The target is a DarT domain-containing protein from Gammaproteobacteria: MRDALKKYNVGCLWHFTDKRNVESIKKHGLLSWRELQRIGLAPAVPGGNQWSHDADGLSGVDNYVHLSFNQDNPMLYVAKRDKRIVDHVWLQIDLSVIGAETRYTDNVANKADVQMLDNNSAVATIDFEALFKFLDFRVEGNQERKNAAAKSEILVPVMVGIDKIKGL

The starting binder is a nanobody, numbered sequentially along its chain: QVQLVESGGGLVRPGGSLRLSCAASGSTFSRFIFGWYRQAPGKQRELVARIYANGNTYYADSVKGRFTISRDNAKNAVYLQMNSLKPEDTAVYYCNAEDVFNPENDYWGQGTQVTVSS

A model of the two together, with the target as the first chain:
Amino acid sequence: MRDALKKYNVGCLWHFTDKRNVESIKKHGLLSWRELQRIGLAPAVPGGNQWSHDADGLSGVDNYVHLSFNQDNPMLYVAKRDKRIVDHVWLQIDLSVIGAETRYTDNVANKADVQMLDNNSAVATIDFEALFKFLDFRVEGNQERKNAAAKSEILVPVMVGIDKIKGL
Amino acid sequence: QVQLVESGGGLVRPGGSLRLSCAASGSTFSRFIFGWYRQAPGKQRELVARIYANGNTYYADSVKGRFTISRDNAKNAVYLQMNSLKPEDTAVYYCNAEDVFNPENDYWGQGTQVTVSS
Repeated sequence: MRDALKKYNVGCLWHFTDKRNVESIKKHGLLSWRELQRIGLAPAVPGGNQWSHDADGLSGVDNYVHLSFNQDNPMLYVAKRDKRIVDHVWLQIDLSVIGAETRYTDNVANKADVQMLDNNSAVATIDFEALFKFLDFRVEGNQERKNAAAKSEILVPVMVGIDKIKGL
Repeated sequence: QVQLVESGGGLVRPGGSLRLSCAASGSTFSRFIFGWYRQAPGKQRELVARIYANGNTYYADSVKGRFTISRDNAKNAVYLQMNSLKPEDTAVYYCNAEDVFNPENDYWGQGTQVTVSS
């Protein structure tokens, strides 16, 4: 995964959340929804970094921190439409969070039939050209391709430490 | 598959100290998240401390500053140093392990009794 991102000059991953969550993140890091419940930490805004707990708790997506490849992830719009996020912030996440345990999706992680990909499967499946390169929307299908790629997610199990979050 | 065996429990006077140990079997110790839980009679089991694969720690408010969780990857062991023990710390203490590759799977030890009494 890191070698694929290096080819596209990707410097970081991204996480969107509500500004009201920033103080908790400074203190505890980014925790999965399940980890927040386990330690009894009430989130200020439950719709931020762990908002997918309703989709499938048995599949374990609620025990992952959800990251975006870029700032075009459509789930921010969904979170604002559903009034879970009022004032958003994009956090920059160090690429060193990517390890052997990292999982990926080529669609929004809360989709009922989404399959988690490992590093090798994700490198073969995720549309990096559509994520990181210019696509001319005058070409038929390029806007749909770009929008589909933007749904891709990085899943880091349980926690992202504060030392991996730039500027906090 | 992981097996967890706790040890180091016992009877101690208030203000005393104990060190709990959790021996973990398995070749993948370094990727696990470990925790100590406790359960007093008639109470719900509660989280006491966690140690993440990256070394970060969490403590319940009731034990902060008194308890220290640590791990030794070379010995496949997790520890809970308990200082300034109080009667309300009396419980069965359980070691827990979570596999970050399979975060739905928890492993539990059988528990070790800690009794803090005059």

On one side of the target site, a helix presents R34, E35, R38 and I39. Nearby lie N63, Y64, E101 and a largely nonpolar stretch of P157, V158 and M159. The nanobody meets this surface mainly through its CDR2 and CDR3 loops.

Every structure and outcome here is computed rather than measured, with each substitution judged by how a prediction model rates the interface. Each step modifies the baseline, the best design so far.

## Step 1: Y52F and N96D

What happens when CDR2 loses a hydroxyl and CDR3 gains an acid? The binder's Y52 hydrogen-bonds to the target's E35 and rests against V158 and M159, while its N96 has no consistent target contact.

The pair comes out behind in the prediction, with no reliable placement on the target. Phenylalanine cannot make the bond to E35, a plausible cost, though N96D may also contribute.

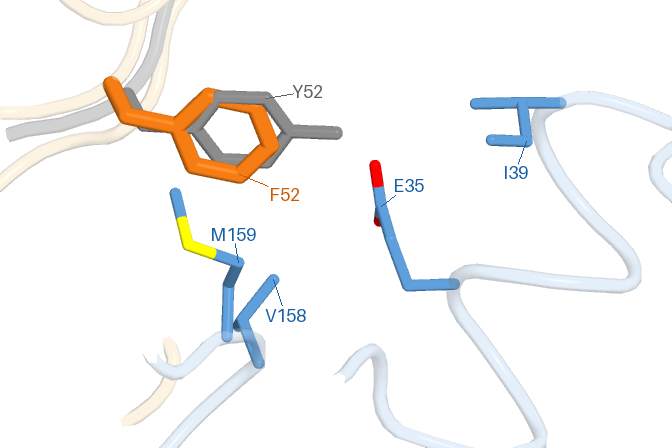
Y52F laid onto the baseline pose near target E35, I39, V158 and M159, with the old side chain gray, the new one orange and target residues blue. Here and below, any dashes link polar atoms that lie close in one sampled model; the text goes by what most predictions agree on, which may be fewer bonds.

## Step 2: N54R

Is there room for arginine at the edge of CDR2? The binder's N54 only grazes the target's M159 and G161.

This variant falls behind, and the model cannot settle on a pose. So slight an original contact does not explain the result, though a long, charged side chain may be awkward here.

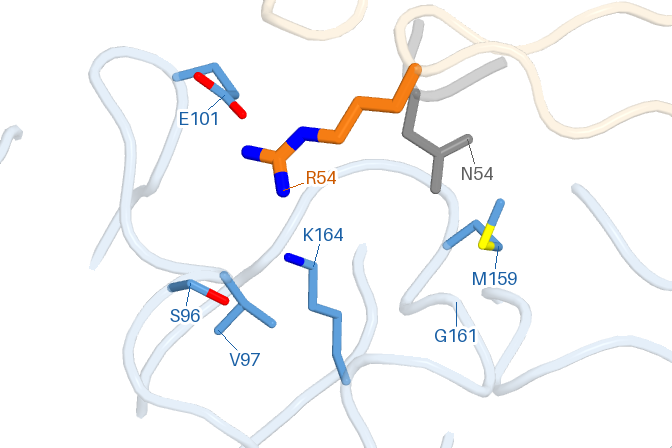
N54R overlaid on the baseline pose, near target E101, M159, G161 and K164.

## Step 3: N56A and Y58D

How does CDR2 fare with two smaller side chains? The binder's N56 lies against the target's M159, and its Y58 rests on I39 and hydrogen-bonds to that residue's backbone.

The prediction puts the pair behind, without a dependable pose. Both substitutions probably uncover nonpolar surface, and aspartate is a poor partner for isoleucine, but their effects cannot be separated.

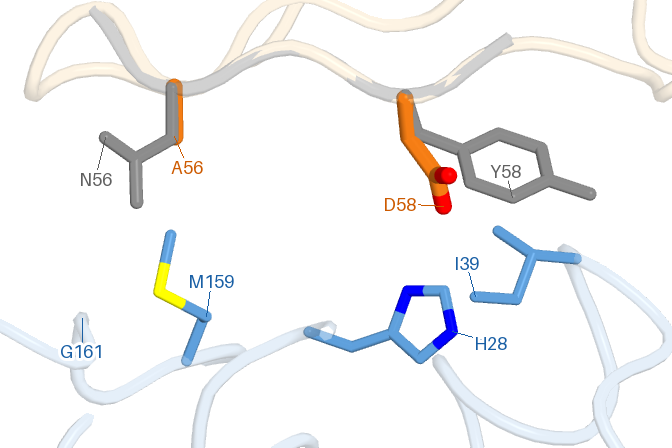
N56A and Y58D on the baseline pose, with target H28, I39, M159 and G161.

## Step 4: E98D and D106R

What about shortening one CDR3 acid and reversing the charge of another? The binder's E98 forms a salt bridge with the target's R38 and a hydrogen bond with N63, but sits near the negative E35. Its D106 just brushes R38.

The variant comes out far ahead and becomes the baseline. D98 keeps the salt bridge and no longer sits close to E35, which may relieve repulsion. R106 lies against R38 despite their shared charge, as the flat ends of arginines sometimes do.

Elsewhere, the backbone of the binder's V100 takes over bonding to the target's N63, and Y58 trades its hydrogen bond to I39 for contact with H28. Neither substitution can be credited alone.

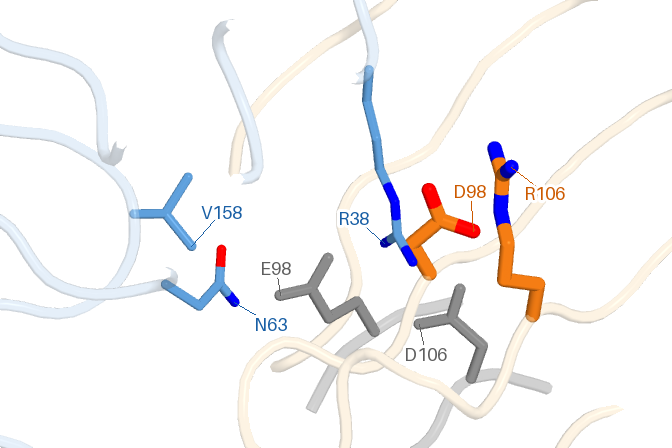
E98D and D106R beside target R38, N63 and V158.

## Step 5: D98L and R106K

Can leucine and lysine serve at those same positions? The binder's D98 pairs with the target's R38, and R106 leans on that same arginine.

This design lands far behind. L98 hardly reaches R38 or V158, and K106 brings positive charge near R38 without the close fit. The backbone bond from the binder's V100 to the target's N63 also disappears. Repulsion with no compensating salt bridge is a likely cause.

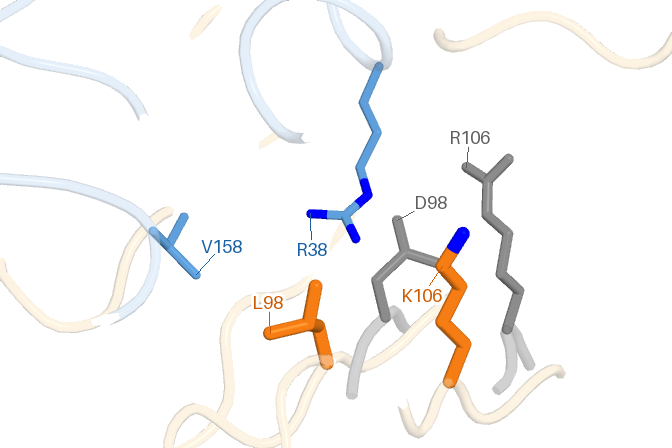
D98L and R106K with target R38 and V158.

## Step 6: Y52N, D98W and R106Q

What if neutral residues surround the target helix? The binder's Y52 engages the target's E35, V158 and M159, while D98 and R106 both meet R38.

The trio trails far behind, and no trustworthy pose emerges. Asparagine probably cannot span the surface that tyrosine covers, and tryptophan puts bulk where a salt bridge was. Any of the three substitutions could contribute.

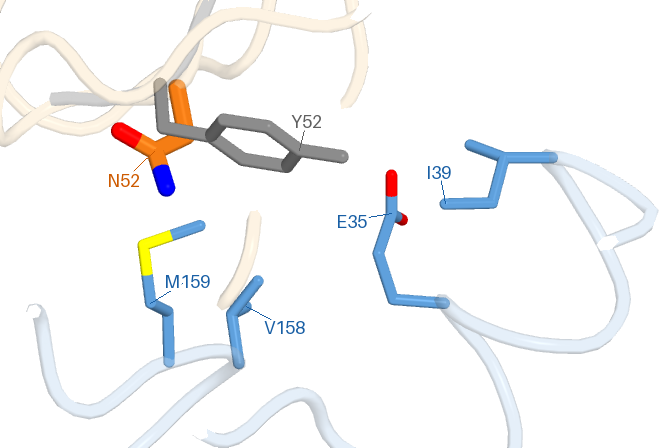
Y52N placed on the baseline pose, beside target E35, I39, V158 and M159.

## Step 7: F101H

How does a polar ring do in the middle of CDR3? The binder's F101 sits against the target's E101 and P157.

Histidine comes out ahead in the prediction and is carried forward. It nestles against the target's Y64, E101 and R103 and hydrogen-bonds to each. This patch is polar, so a ring that can donate and accept hydrogen bonds probably suits it better than a plain hydrocarbon. The binder's R31 also comes into contact with the target's E101.

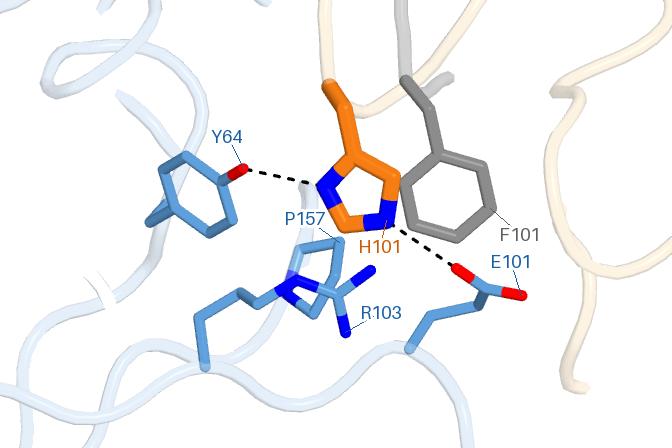
F101H among target Y64, E101, R103 and P157.

## Step 8: I33Y

What does a larger side chain do in CDR1? The binder's I33 makes a nonpolar contact with the target's V158.

The two designs finish about level, so I33 stays. Tyrosine keeps the contact and adds hydrogen bonds to the target's E35 and N63. However, the binder's R50 fits less closely against E35, and D98 now sits near that acid, so gains and losses may cancel.

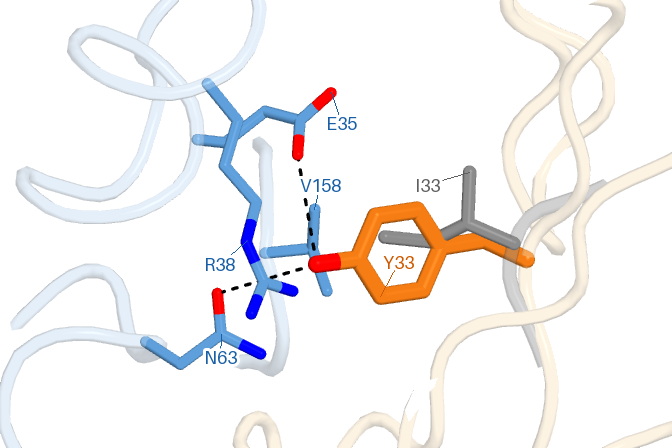
I33Y with target E35, R38, N63 and V158.

## Step 9: N54G, Y58H and R106K

How do three changes around the rim combine? The binder's N54 skims the target's M159 and G161, Y58 covers I39, and R106 rests on R38.

Together they come out behind. G54 has no lasting contact, H58 still meets I39, and K106 again stays near R38 without lying against it. The backbone of the binder's P103 also loses a hydrogen bond to R38. A looser fit around that arginine may be responsible, though no substitution is isolated.

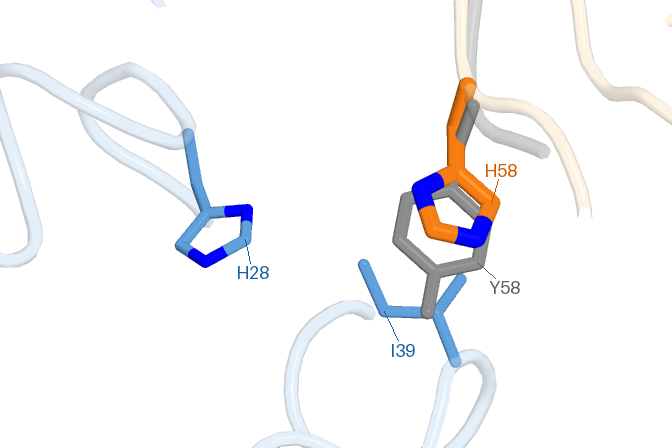
Y58H near target H28 and I39.

## Step 10: S30N, R31D and R50N

What follows from making CDR1 and CDR2 less positive? The binder's S30 brushes the target's E101, R31 lies against it, and R50 forms a salt bridge with E35.

The prediction places this variant far behind. N30 makes no regular contact, D31 sets acid against acid, and N50 scarcely reaches the helix. The binder's H101 also loses its bond to the target's R103. Poorer charge matching at both target glutamates is a reasonable explanation.

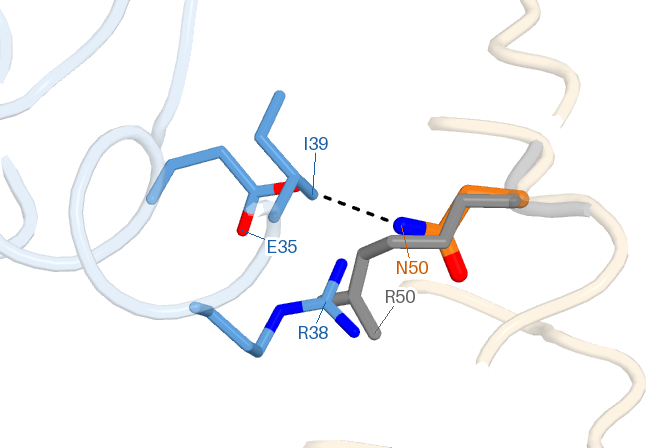
R50N facing target E35, R38 and I39.

## Step 11: R31G

What happens when position 31 loses its side chain altogether? The binder's R31 rests against the target's E101.

The result is roughly a tie, and R31 is retained. Glycine makes only a glancing contact, so the arginine seems to add little in this baseline. That suggests the setback in step 10 comes from the added acid or the other substitutions.

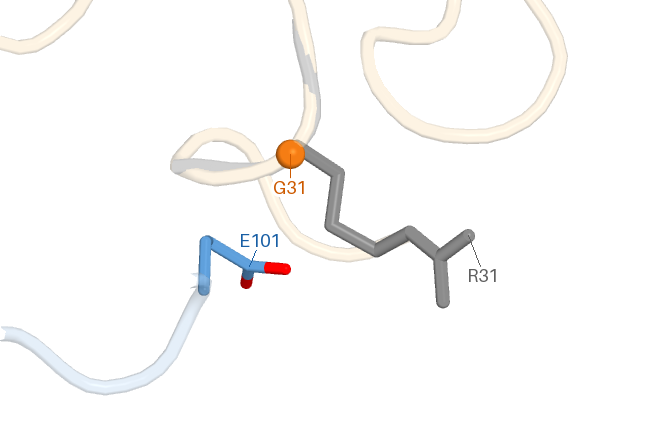
R31G next to target E101.

## Step 12: Y52K, Y58V and R106W

Can lysine and valine replace the CDR2 tyrosines while tryptophan enters CDR3? The binder's Y52 spans the target's E35, V158 and M159, Y58 touches I39, and R106 meets R38.

The design drops far behind, with no convincing pose. Lysine could in principle pair with E35, but losing both rings probably sacrifices broad surface contact. The share due to R106W is unknown.

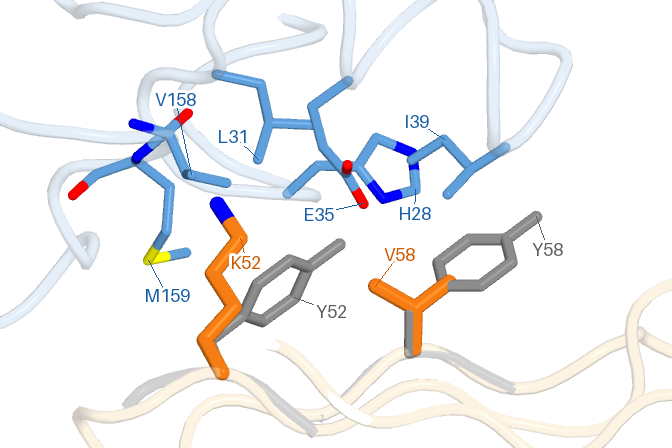
Y52K and Y58V superimposed on the baseline pose, near target E35, I39, V158 and M159.

## Step 13: E104L

How does a nonpolar residue compare with an acid at position 104? The binder's E104 forms a salt bridge with the target's R34.

Leucine comes out behind. It still lies against R34 but cannot balance its charge. With only one substitution made, this is fairly direct evidence that the prediction values the salt bridge.

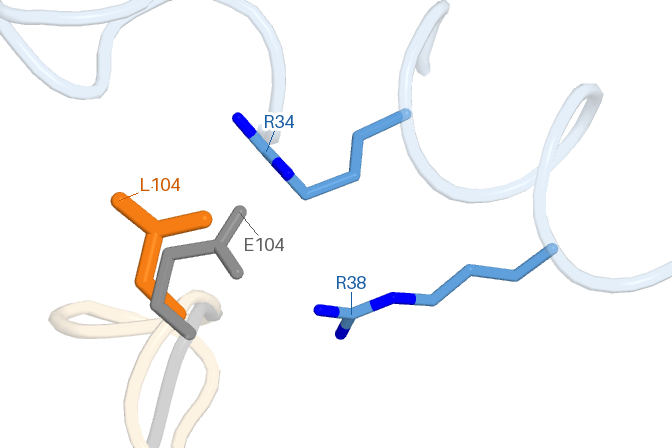
E104L beside target R34 and R38.

## Step 14: R50H and P103T

What do histidine and threonine bring to the helix contacts? The binder's R50 pairs with the target's E35. Its P103 sits against R34 and N63, with its backbone bonded to R38.

This pair finishes far behind. H50 offers E35 a hydrogen bond in place of the salt bridge. T103 keeps the side-chain contacts but loses the backbone bond, and the binder's R106 no longer lies against R38. Weaker charge pairing and a more flexible CDR3 could both be involved.

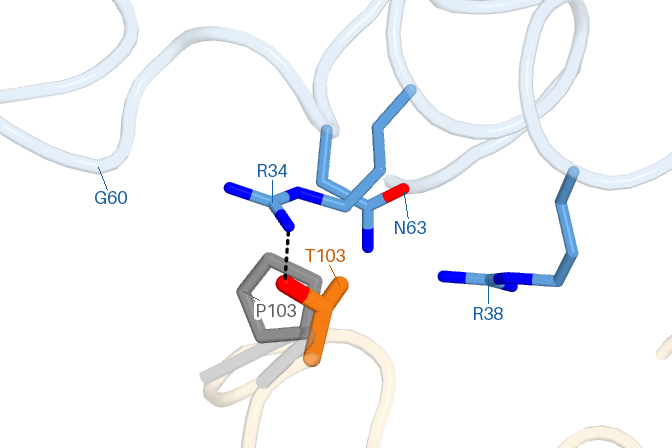
P103T with target R34, R38, G60 and N63.

## Step 15: V100F and E104W

How do two large aromatics sit in CDR3? The binder's V100 touches the target's P157 and V158 and bonds to N63 through its backbone, while E104 pairs with R34.

They leave the design far behind in the prediction. F100 preserves valine's contacts and reaches the target's E101, but W104 only skims R34 and G57. The lost salt bridge is a likely cost, as in step 13, though the bulk of either ring may add to it.

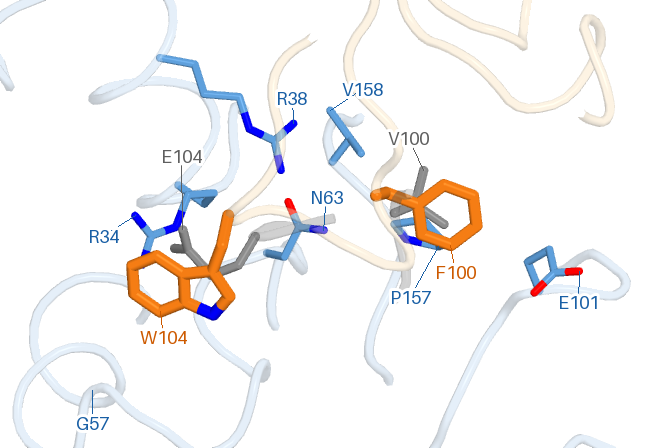
V100F and E104W with target R34, N63, E101, P157 and V158.

## Step 16: S30A

What does removing a CDR1 hydroxyl do? The binder's S30 has only a faint contact with the target's E101.

The variant comes out about even, and the baseline keeps serine. Alanine has no consistent target contact, which fits a position that contributes little to the interface.

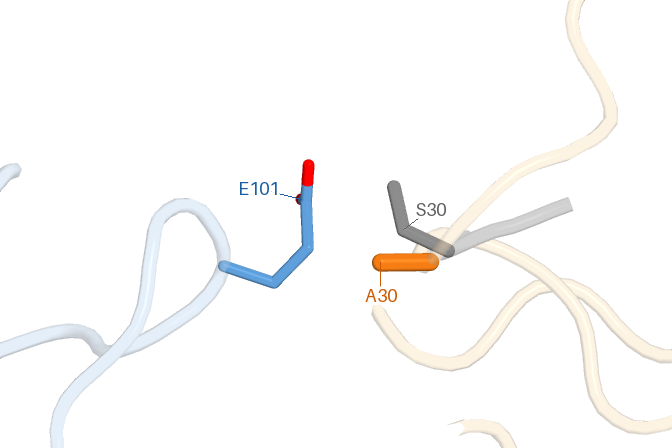
S30A near target E101.

## Step 17: I33V, D99E and V100I

What comes of three substitutions that each add or remove a carbon? The binder's I33 meets the target's V158, D99 grazes N63, and V100 rests on P157 and V158 with its backbone bonded to N63.

The combination comes out ahead and becomes the baseline. V33 and E99 keep their predecessors' contacts. I100 does too, and extends to the target's E101, which now forms a salt bridge with the binder's R31. A snugger fit may explain the gain, but the credit cannot be divided.

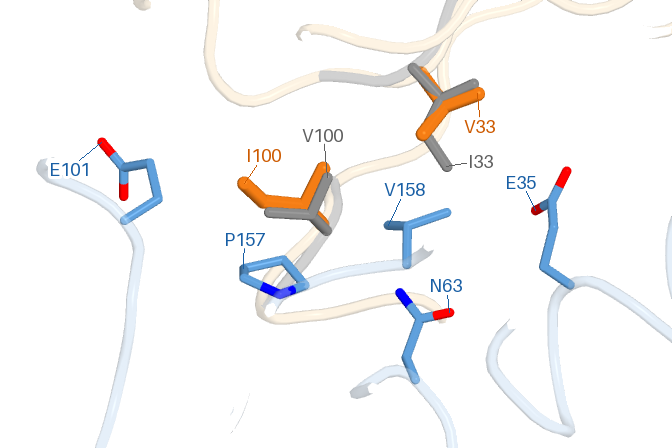
V100I and I33V with target E35, N63, E101, P157 and V158.

## What this target wants

The best design carries I33V, E98D, D99E, V100I, F101H and D106R, and comes out far ahead of the start, with a confidently predicted interface.

Its sequence is: QVQLVESGGGLVRPGGSLRLSCAASGSTFSRFVFGWYRQAPGKQRELVARIYANGNTYYADSVKGRFTISRDNAKNAVYLQMNSLKPEDTAVYYCNADEIHNPENRYWGQGTQVTVSS

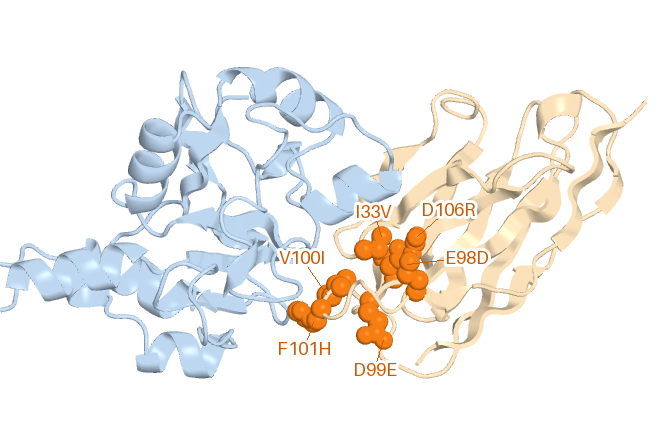
The final complex, with the target pale blue, the binder pale orange and side chains that differ from the start as orange spheres.

The predictions favor matching the target helix charge for charge: the binder's E104 with R34, R50 with E35, and D98 with R38. The binder's P103 and R106 also fit around R38, and every variant replacing either falls behind, though always alongside other changes.

On the nonpolar surface, the favored designs keep the binder's Y52 across the target's E35, V158 and M159, and Y58 over I39. They use modest aliphatic residues at binder positions 33 and 100, although tyrosine is tolerated at 33. At binder position 101, histidine is preferred to phenylalanine for the polar patch of Y64, E101 and R103. Binder positions 30 and 31 tolerate smaller residues, at least before R31 gains its salt bridge.

The predictions argue against replacing the salt-bridging acids with nonpolar residues, giving up the CDR2 tyrosines, placing arginine at binder position 54 and, more tentatively, setting an acid against the target's E101.